Target, a DUF1330 domain-containing protein from Steroidobacteraceae: MTAYVVIIRNKTVEPKHFEKYFQLAPLAPAQKASFVAKNSEFEVLEGPPAETAVILSFPSMEDARAWYRSDEYQAAVAHRLKAADYRTLLIDGQINLPGA

Starting nanobody, numbered sequentially along its chain: QVQLVESGGGSVQAGGSLRLSCAASGSTLSEYLHAWFRQAPGKGREGVAVIGGSPVKGDAVKGRFTISQDNAKNTLYLQMNSLKPEDTAMYYCAASELGGPFPFLLNEEAYDYWGQGTQVTVSS

This is the structural model for those sequences.
Amino acid sequence: MTAYVVIIRNKTVEPKHFEKYFQLAPLAPAQKASFVAKNSEFEVLEGPPAETAVILSFPSMEDARAWYRSDEYQAAVAHRLKAADYRTLLIDGQINLPGA
Amino acid sequence: QVQLVESGGGSVQAGGSLRLSCAASGSTLSEYLHAWFRQAPGKGREGVAVIGGSPVKGDAVKGRFTISQDNAKNTLYLQMNSLKPEDTAMYYCAASELGGPFPFLLNEEAYDYWGQGTQVTVSS
Repeated sequence: MTAYVVIIRNKTVEPKHFEKYFQLAPLAPAQKASFVAKNSEFEVLEGPPAETAVILSFPSMEDARAWYRSDEYQAAVAHRLKAADYRTLLIDGQINLPGA
Repeated sequence: QVQLVESGGGSVQAGGSLRLSCAASGSTLSEYLHAWFRQAPGKGREGVAVIGGSPVKGDAVKGRFTISQDNAKNTLYLQMNSLKPEDTAMYYCAASELGGPFPFLLNEEAYDYWGQGTQVTVSS
């Protein structure tokens, strides 16, 4: 079942660290990720302000986990997290009934 | 308000070289992820090279194309050597906003700003 990664940048803190993130980020996909929303108009309807929001899709929860937790991506993401404050969620795209 | 303008395209015989330029305004090159893409007639856009630091990470043109930047001139370059007829395409400069999650750095969807393109034609 399709999995989604929701990435919210709350606030940029030290943008100089993005350069190293770009340098280390994987060039070709290890998994079949796609953008669902990127640089779209968005609005914070509730809660704290945010600078951007991005939604990725992956073929499965397993594919999304393999990407995020890979050594290659984790080396890159460490610099992204120094550059800005994020909230990132991985969500299974199937609807689960209670008690299933 | 980021603007990108490509130049340096033209016609060349196979085996020749060209250097493309991309002048950026409304931004500082080091603050964005930059790439070159190309689009041949009847095909989708294909990533050629990415720079956000070193090294260059393009597969389609391995060893023949070199991406670089001059931060003082706010200009991105693509040096293209040993050109082949299959390199004939419209070449685009692209930039991506800081801090995006980019599992596909050669994916056109990762890039927010695009130039109008410069035509490269390689004849046999």

Every structure and outcome here is a computed prediction, and none is a laboratory measurement.

## Round 1

Does S54A/P103V/L105F hurt the nanobody's binding? Yes, it is predicted to hurt badly. In the binder's CDR3, P103 rests against target A33, L56 and W67, and L105 against target A25 and L27, while S54 in CDR2 only grazes target Q23. The variant has no reliable modelled pose, so no one substitution can be blamed. The starting design remains the incumbent, the best so far.

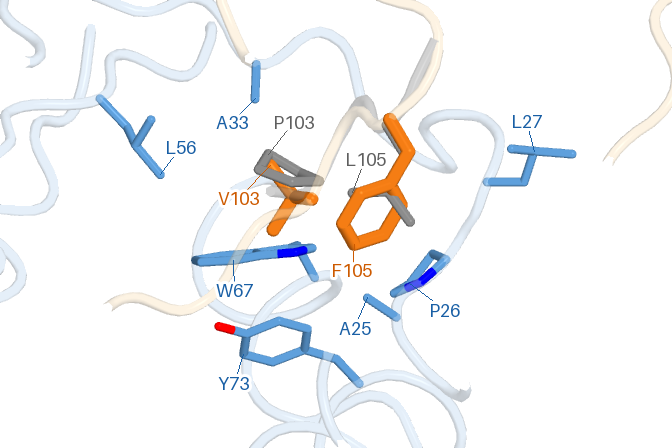
P103V/L105F overlaid on the earlier pose near target A25, L27, A33, L56 and W67, with old side chains gray, new ones orange and target residues blue. The close-ups each come from a single predicted structure, whose polar contacts are dashed; the description keeps to bonds found in a majority of the models.

## Round 2

Would K57E/G99R/F102N hurt how this binder sticks to the target? Yes, it is predicted to hurt greatly. Binder K57 hydrogen-bonds to the backbone of target Q23 and A25, and the backbone of G99 bonds to target Y86. Binder F102 lies against target F22 and K38. Reversing a charge, enlarging a glycine and removing a ring could each disturb these contacts, but no dependable pose emerges to show how.

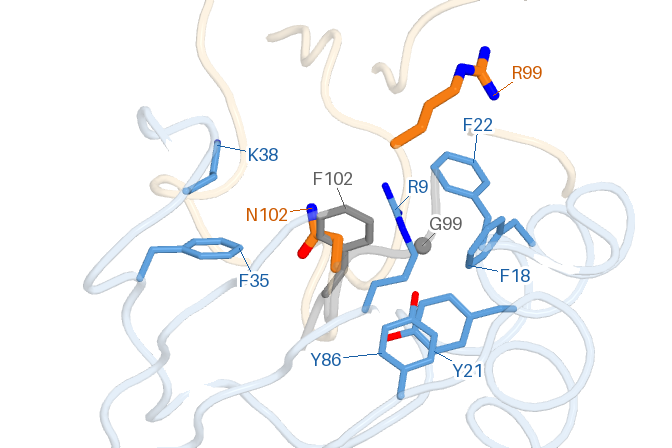
F102N and G99R near target R9, Y21, F22, K38 and Y86.

## Round 3

Is binding impaired by G99R/Y111W/D112S? Yes, severely in the prediction, and the binder cannot be placed with confidence. Binder D112 normally forms a salt bridge with target K38 and a hydrogen bond with target N39, while Y111 just brushes that lysine. Serine lacks the charge for the bridge, and arginine may again be too large at binder position 99.

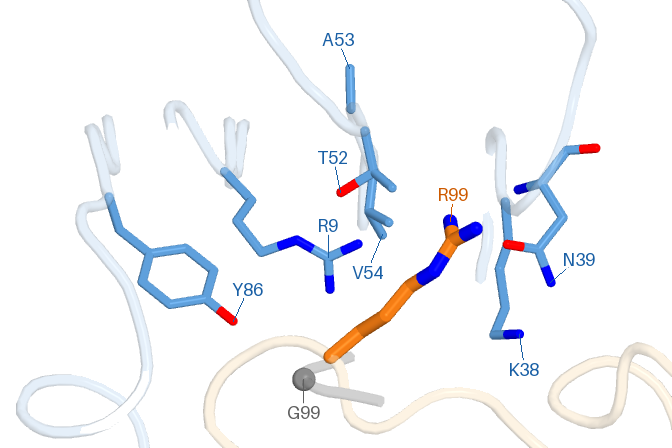
G99R overlaid on the earlier pose, near target R9, K38, V54 and Y86.

## Round 4

What is the verdict on Y32G/L33I/D112A: tighter, looser or the same binding? Much looser, as modelled. In the binder's CDR1, Y32 has no lasting target contact and L33 leans on target F22. Alanine cannot keep the salt bridge from binder D112 to target K38. That is a plausible cost, but the pose is uncertain and the CDR1 substitutions could also matter.

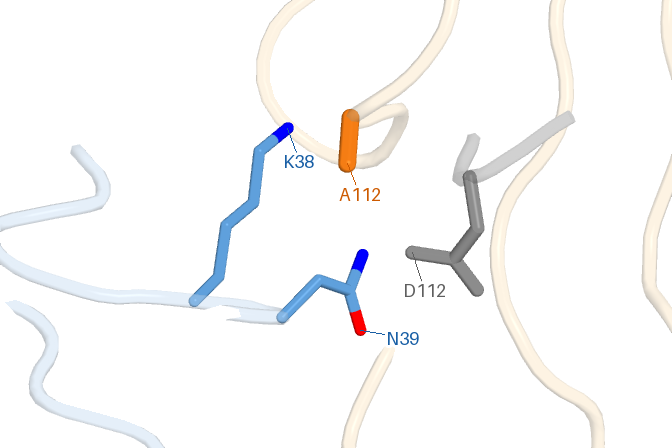
D112A beside target K38 and N39.

## Round 5

Does L33V/P103L hurt binding? No, it is predicted to help. Binder V33 keeps the contact with target F22. In CDR3, L103 retains target A33 and L56, gives up W67 and adds the strand residues S34 and F35. Leucine reaches farther than proline and may fill this hydrophobic patch better, though neither substitution is tested alone.

Elsewhere, binder V50 gains target F22, binder F102 shifts its packing from target F22 to Y21, and binder G99 loses its bond to target Y86. This variant becomes the incumbent.

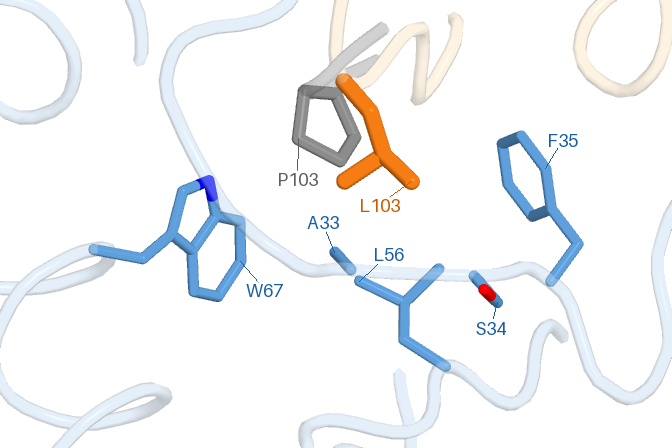
P103L among target A33, S34, F35, L56 and W67.

## Round 6

Would F102Y/A110P/D112E weaken the binder's hold? Yes, a large loss is predicted, with no trustworthy pose. In the incumbent, F102 meets target Y21, D112 pairs with target K38, and A110 touches target F35 while its backbone bonds to K38. Proline restricts the backbone and removes its amide hydrogen, and glutamate carries the charge farther out. Either might upset this end of CDR3, and tyrosine's part cannot be separated.

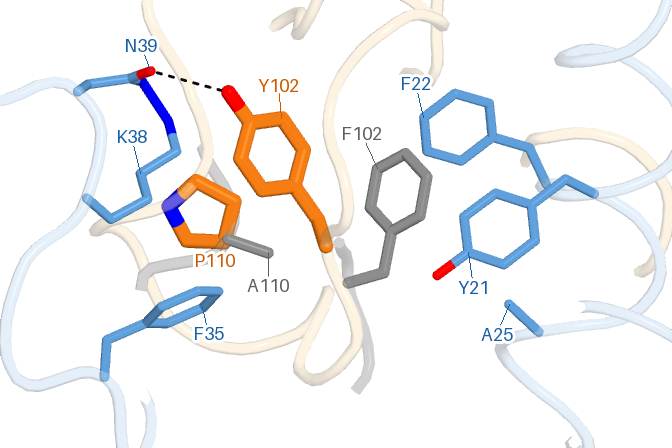
F102Y and A110P near target Y21, F22, F35 and K38.

## Round 7

Is binding impaired by F102Y/F104G? Yes, the computed impairment is large. Binder F102 sits against target Y21, and F104 lies along the target loop from P26 to P29. The pair adds a hydroxyl on one side of binder L103 and removes a ring on the other. Without a credible pose, the contacts do not explain the loss.

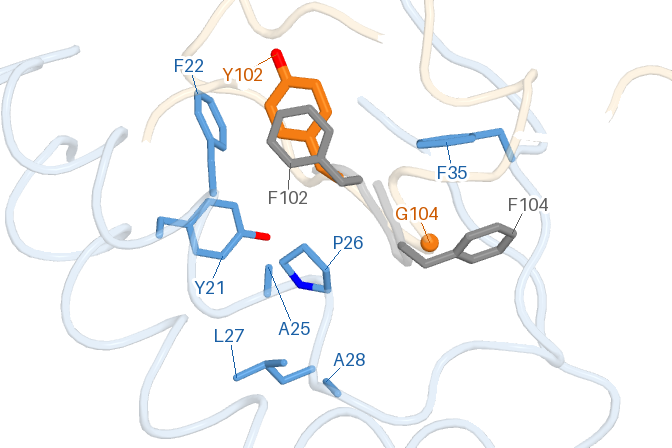
F102Y/F104G near target Y21, F22 and A25 through A28.

## Round 8

Tighter, looser or the same with F102Y/L103I/E109A? Far looser, by prediction. In the incumbent's CDR3, F102 contacts target Y21, E109 contacts target F35, and L103 nestles among target A33, S34, F35 and L56. Isoleucine branches closer to the backbone than leucine and may fit that patch less well, but the variant's placement is too uncertain to confirm this.

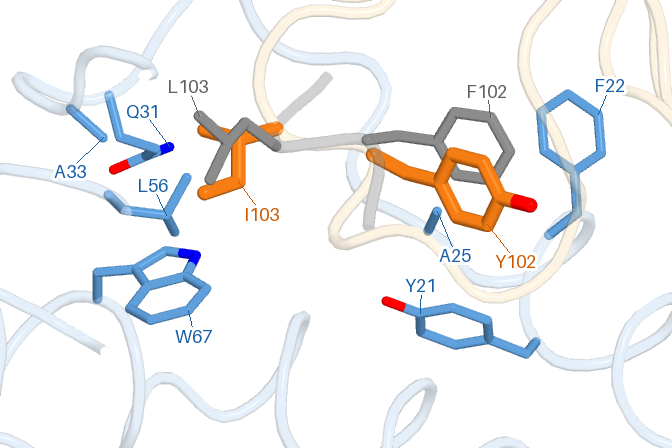
L103I and F102Y near target Y21, F22, A33, L56 and W67.

## Round 9

Does L103I/L106I/Y113D hurt binding? Yes, predicted binding is weaker. Binder I103 keeps target L56 and reaches W67, but lets go of A33, S34 and F35. Binder I106 loses both the packing and the backbone hydrogen bond that leucine makes with target L27, while position 113 has no steady contact before or after.

Binder P101 gains target F35, but hydrogen bonds from binder S96 and D112 to target K38 and N39 disappear. Since leucine and isoleucine are equally large, side-chain shape seems to matter here.

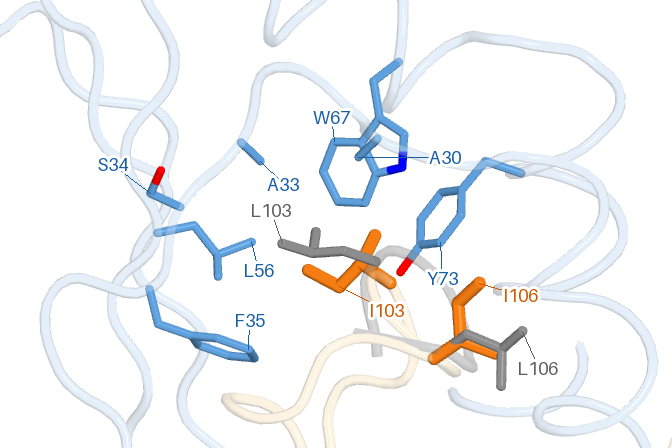
L103I/L106I near target A33, S34, F35, L56 and W67.

## Round 10

Would V56S/E109A hurt how the binder sticks? No, it is expected to have no real effect. Binder position 56, in CDR2, makes no steady target contact as either residue. Alanine at 109 still touches target F35, suggesting that glutamate's charge is dispensable here, and binder D59 picks up target L27. Neither substitution is carried forward from this round.

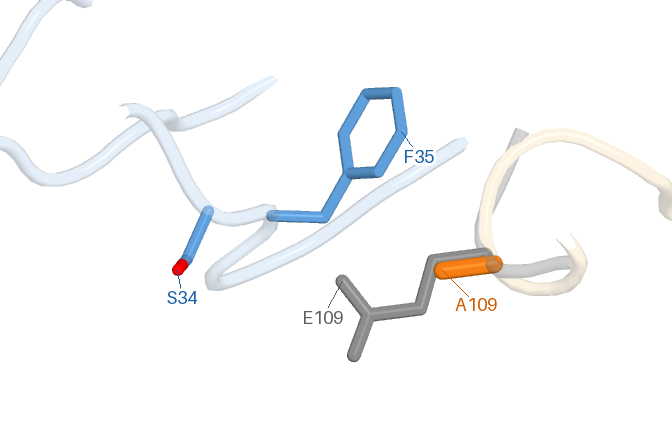
E109A beside target S34 and F35.

## Round 11

Is binding impaired by F104I/L106K? Yes, it is predicted to be greatly impaired, and no convincing pose is found. Binder F104 covers the target's P26 to P29 loop, and L106 holds target L27 through both side chain and backbone. A charged lysine may suit this nonpolar surface poorly, although the isoleucine could contribute too.

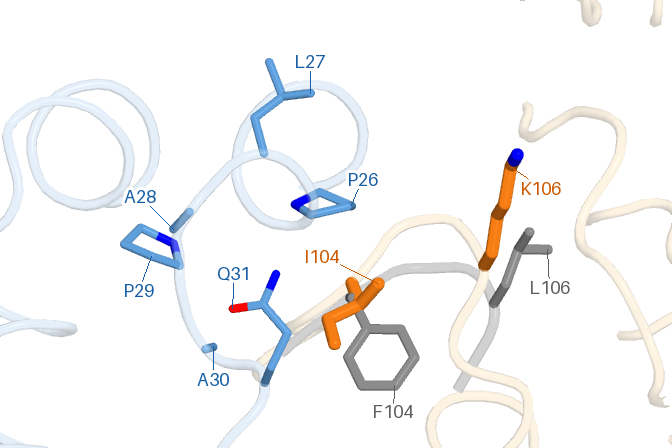
F104I/L106K along target P26 through Q31.

## Round 12

How does D59P/G99S leave binding: tighter, looser or the same? Much looser in the prediction. Binder G99 only skims target F18, Y21, R80 and Y86, whereas serine hydrogen-bonds to target R9 and presses against F18. Proline in CDR2 gives up the faint contact of binder D59 with target L27.

Meanwhile, binder F104 loses target P26 and L27, and binder L106 loses its backbone bond to L27. The weaker modelled grip on that loop may outweigh serine's new contacts.

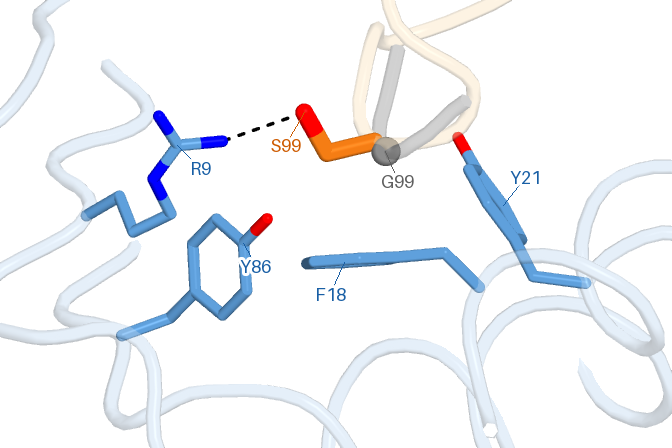
G99S among target R9, F18, Y21 and Y86.

## Round 13

Does G52S/S54I hurt binding? Yes, the predicted damage is large. Both of these binder CDR2 residues lightly touch a target helix, G52 at E19 and F22, and S54 at E19. The loop may depend on glycine's small size or backbone freedom, but such faint contacts and an unresolved pose leave the cause open.

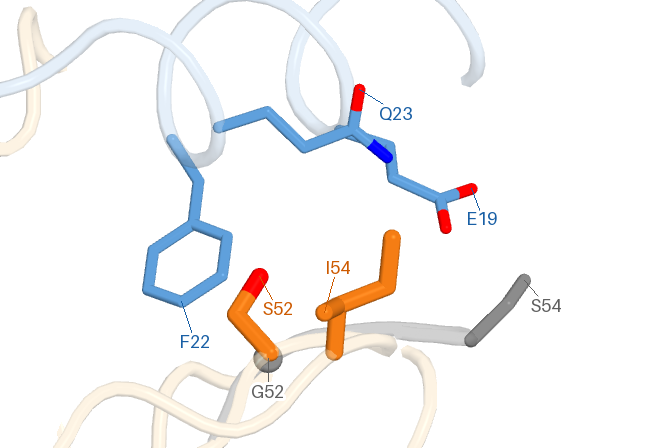
G52S/S54I overlaid on the earlier pose, beside target E19, F22 and Q23.

## Round 14

Would S54W/F104G/N107M hurt the binder's grip? Yes, it is predicted to hurt. Binder W54 spreads over target E19, F22 and Q23, and M107 meets target P29 and F35, where the old residues make only glancing contact. Binder G104 merely brushes the target loop that phenylalanine covers.

Binder G99 and L105 gain backbone bonds to target Y86 and L27, respectively, while binder A110 loses target F35. With so much gained as well as lost, the contacts do not readily explain the decline.

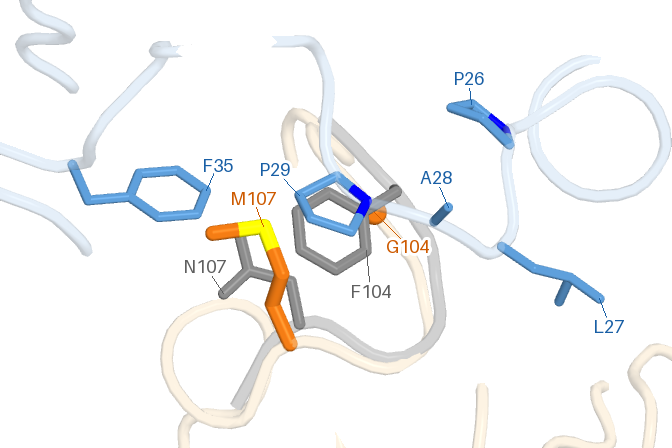
F104G/N107M near target P26 through P29 and F35.

## Round 15

Is binding impaired by P101I/F102Y/A110T? Not at all, it is predicted to improve. Where binder P101 touches target V54, isoleucine also reaches target I7, F35 and R80. Binder Y102 keeps target Y21 and adds F22 and A25. Binder T110 retains the backbone bond to target K38 but leaves F35. Binder G100 gains a backbone bond to target Y21 as S96 loses its bond to target K38.

Fuller packing between the target's strands and helices probably helps. F102Y also appears in three much poorer variants, so its effect may depend on its partners. All three substitutions enter the incumbent.

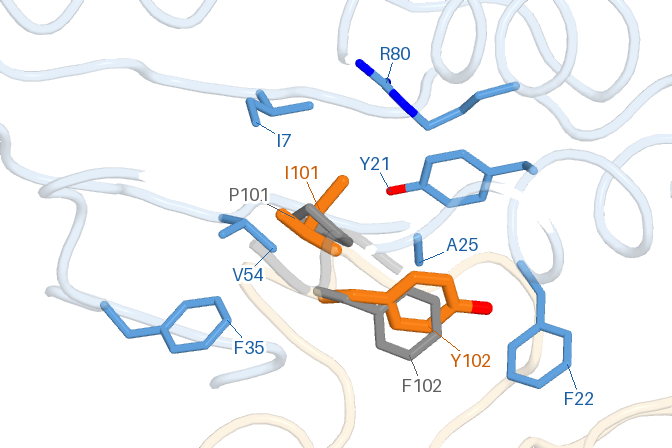
P101I/F102Y among target I7, Y21, F22, A25, F35, V54 and R80.

## Round 16

What is the verdict on V56S/S96V/F104G: tighter, looser or the same? Much tighter, as predicted. Binder S56 and V96 make no steady target contact, and G104 only grazes the loop that F104 rests on. Its neighbour L103, however, gains a backbone-to-backbone hydrogen bond with target A30 and packing against target A30 and W67. In CDR2, S54 loses a hydrogen bond to target E19, and K57 loses its contact with target F22 and its bond to target Q23.

Glycine may let L103 settle deeper. Yet F104G accompanies losses in rounds 7 and 14, so any benefit seems to depend on context, and the credit stays with the trio. This variant becomes the incumbent.

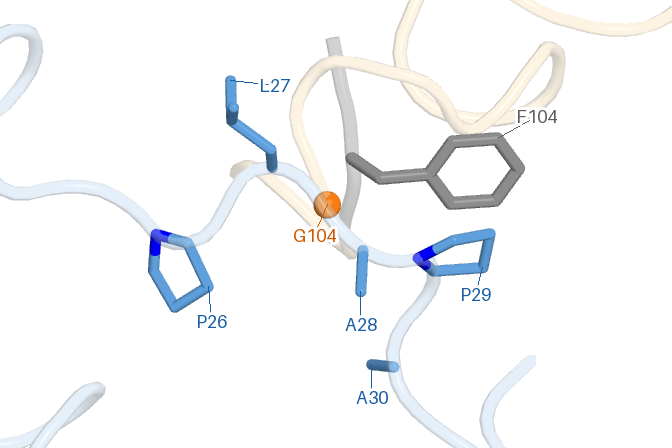
F104G beside target P26 through A30.

## What the target wants

The best design overall carries L33V/V56S/S96V/P101I/F102Y/P103L/F104G/A110T from rounds 5, 15 and 16. It is predicted to bind far better than the start, with a confidently modelled interface.

Final sequence: QVQLVESGGGSVQAGGSLRLSCAASGSTLSEYVHAWFRQAPGKGREGVAVIGGSPSKGDAVKGRFTISQDNAKNTLYLQMNSLKPEDTAMYYCAAVELGGIYLGLLNEETYDYWGQGTQVTVSS

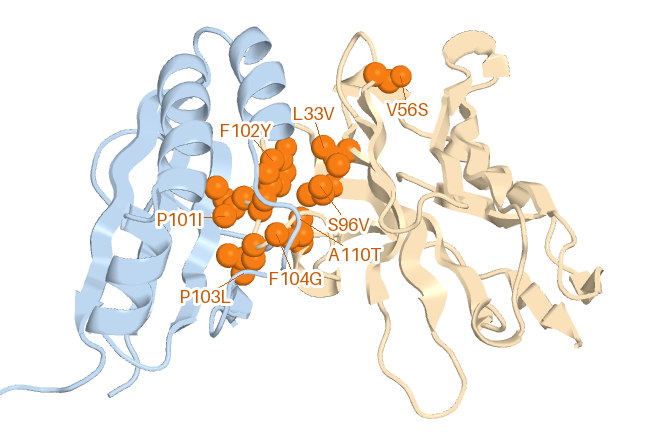
The final complex, with the target pale blue, the binder pale orange and side chains that differ from the start as orange spheres.

The predictions favor a hydrophobic CDR3 core: isoleucine at 101 against target I7, F35 and V54, an aromatic ring at 102 against target Y21 and F22, and leucine at 103 among target A33, F35, L56 and W67. Glycine at 104 suits this arrangement in the final combination. Binder L105 and L106 hold the target loop around L27 through packing and backbone hydrogen bonds. Around this core, nonpolar binder V33, V50 and L98 cover target F22, while the charge of D112 and the backbone at 109 and 110 engage target K38.

The predictions disfavor variants that replace binder G52, G99 or D112, put valine or isoleucine at 103, replace L106 with isoleucine or lysine, or introduce proline at 59 or 110. These cautions all come from combined substitutions, so each is provisional. New contacts appear most useful when they preserve both the fit of binder L103 and the backbone pairing with the target's L27 loop.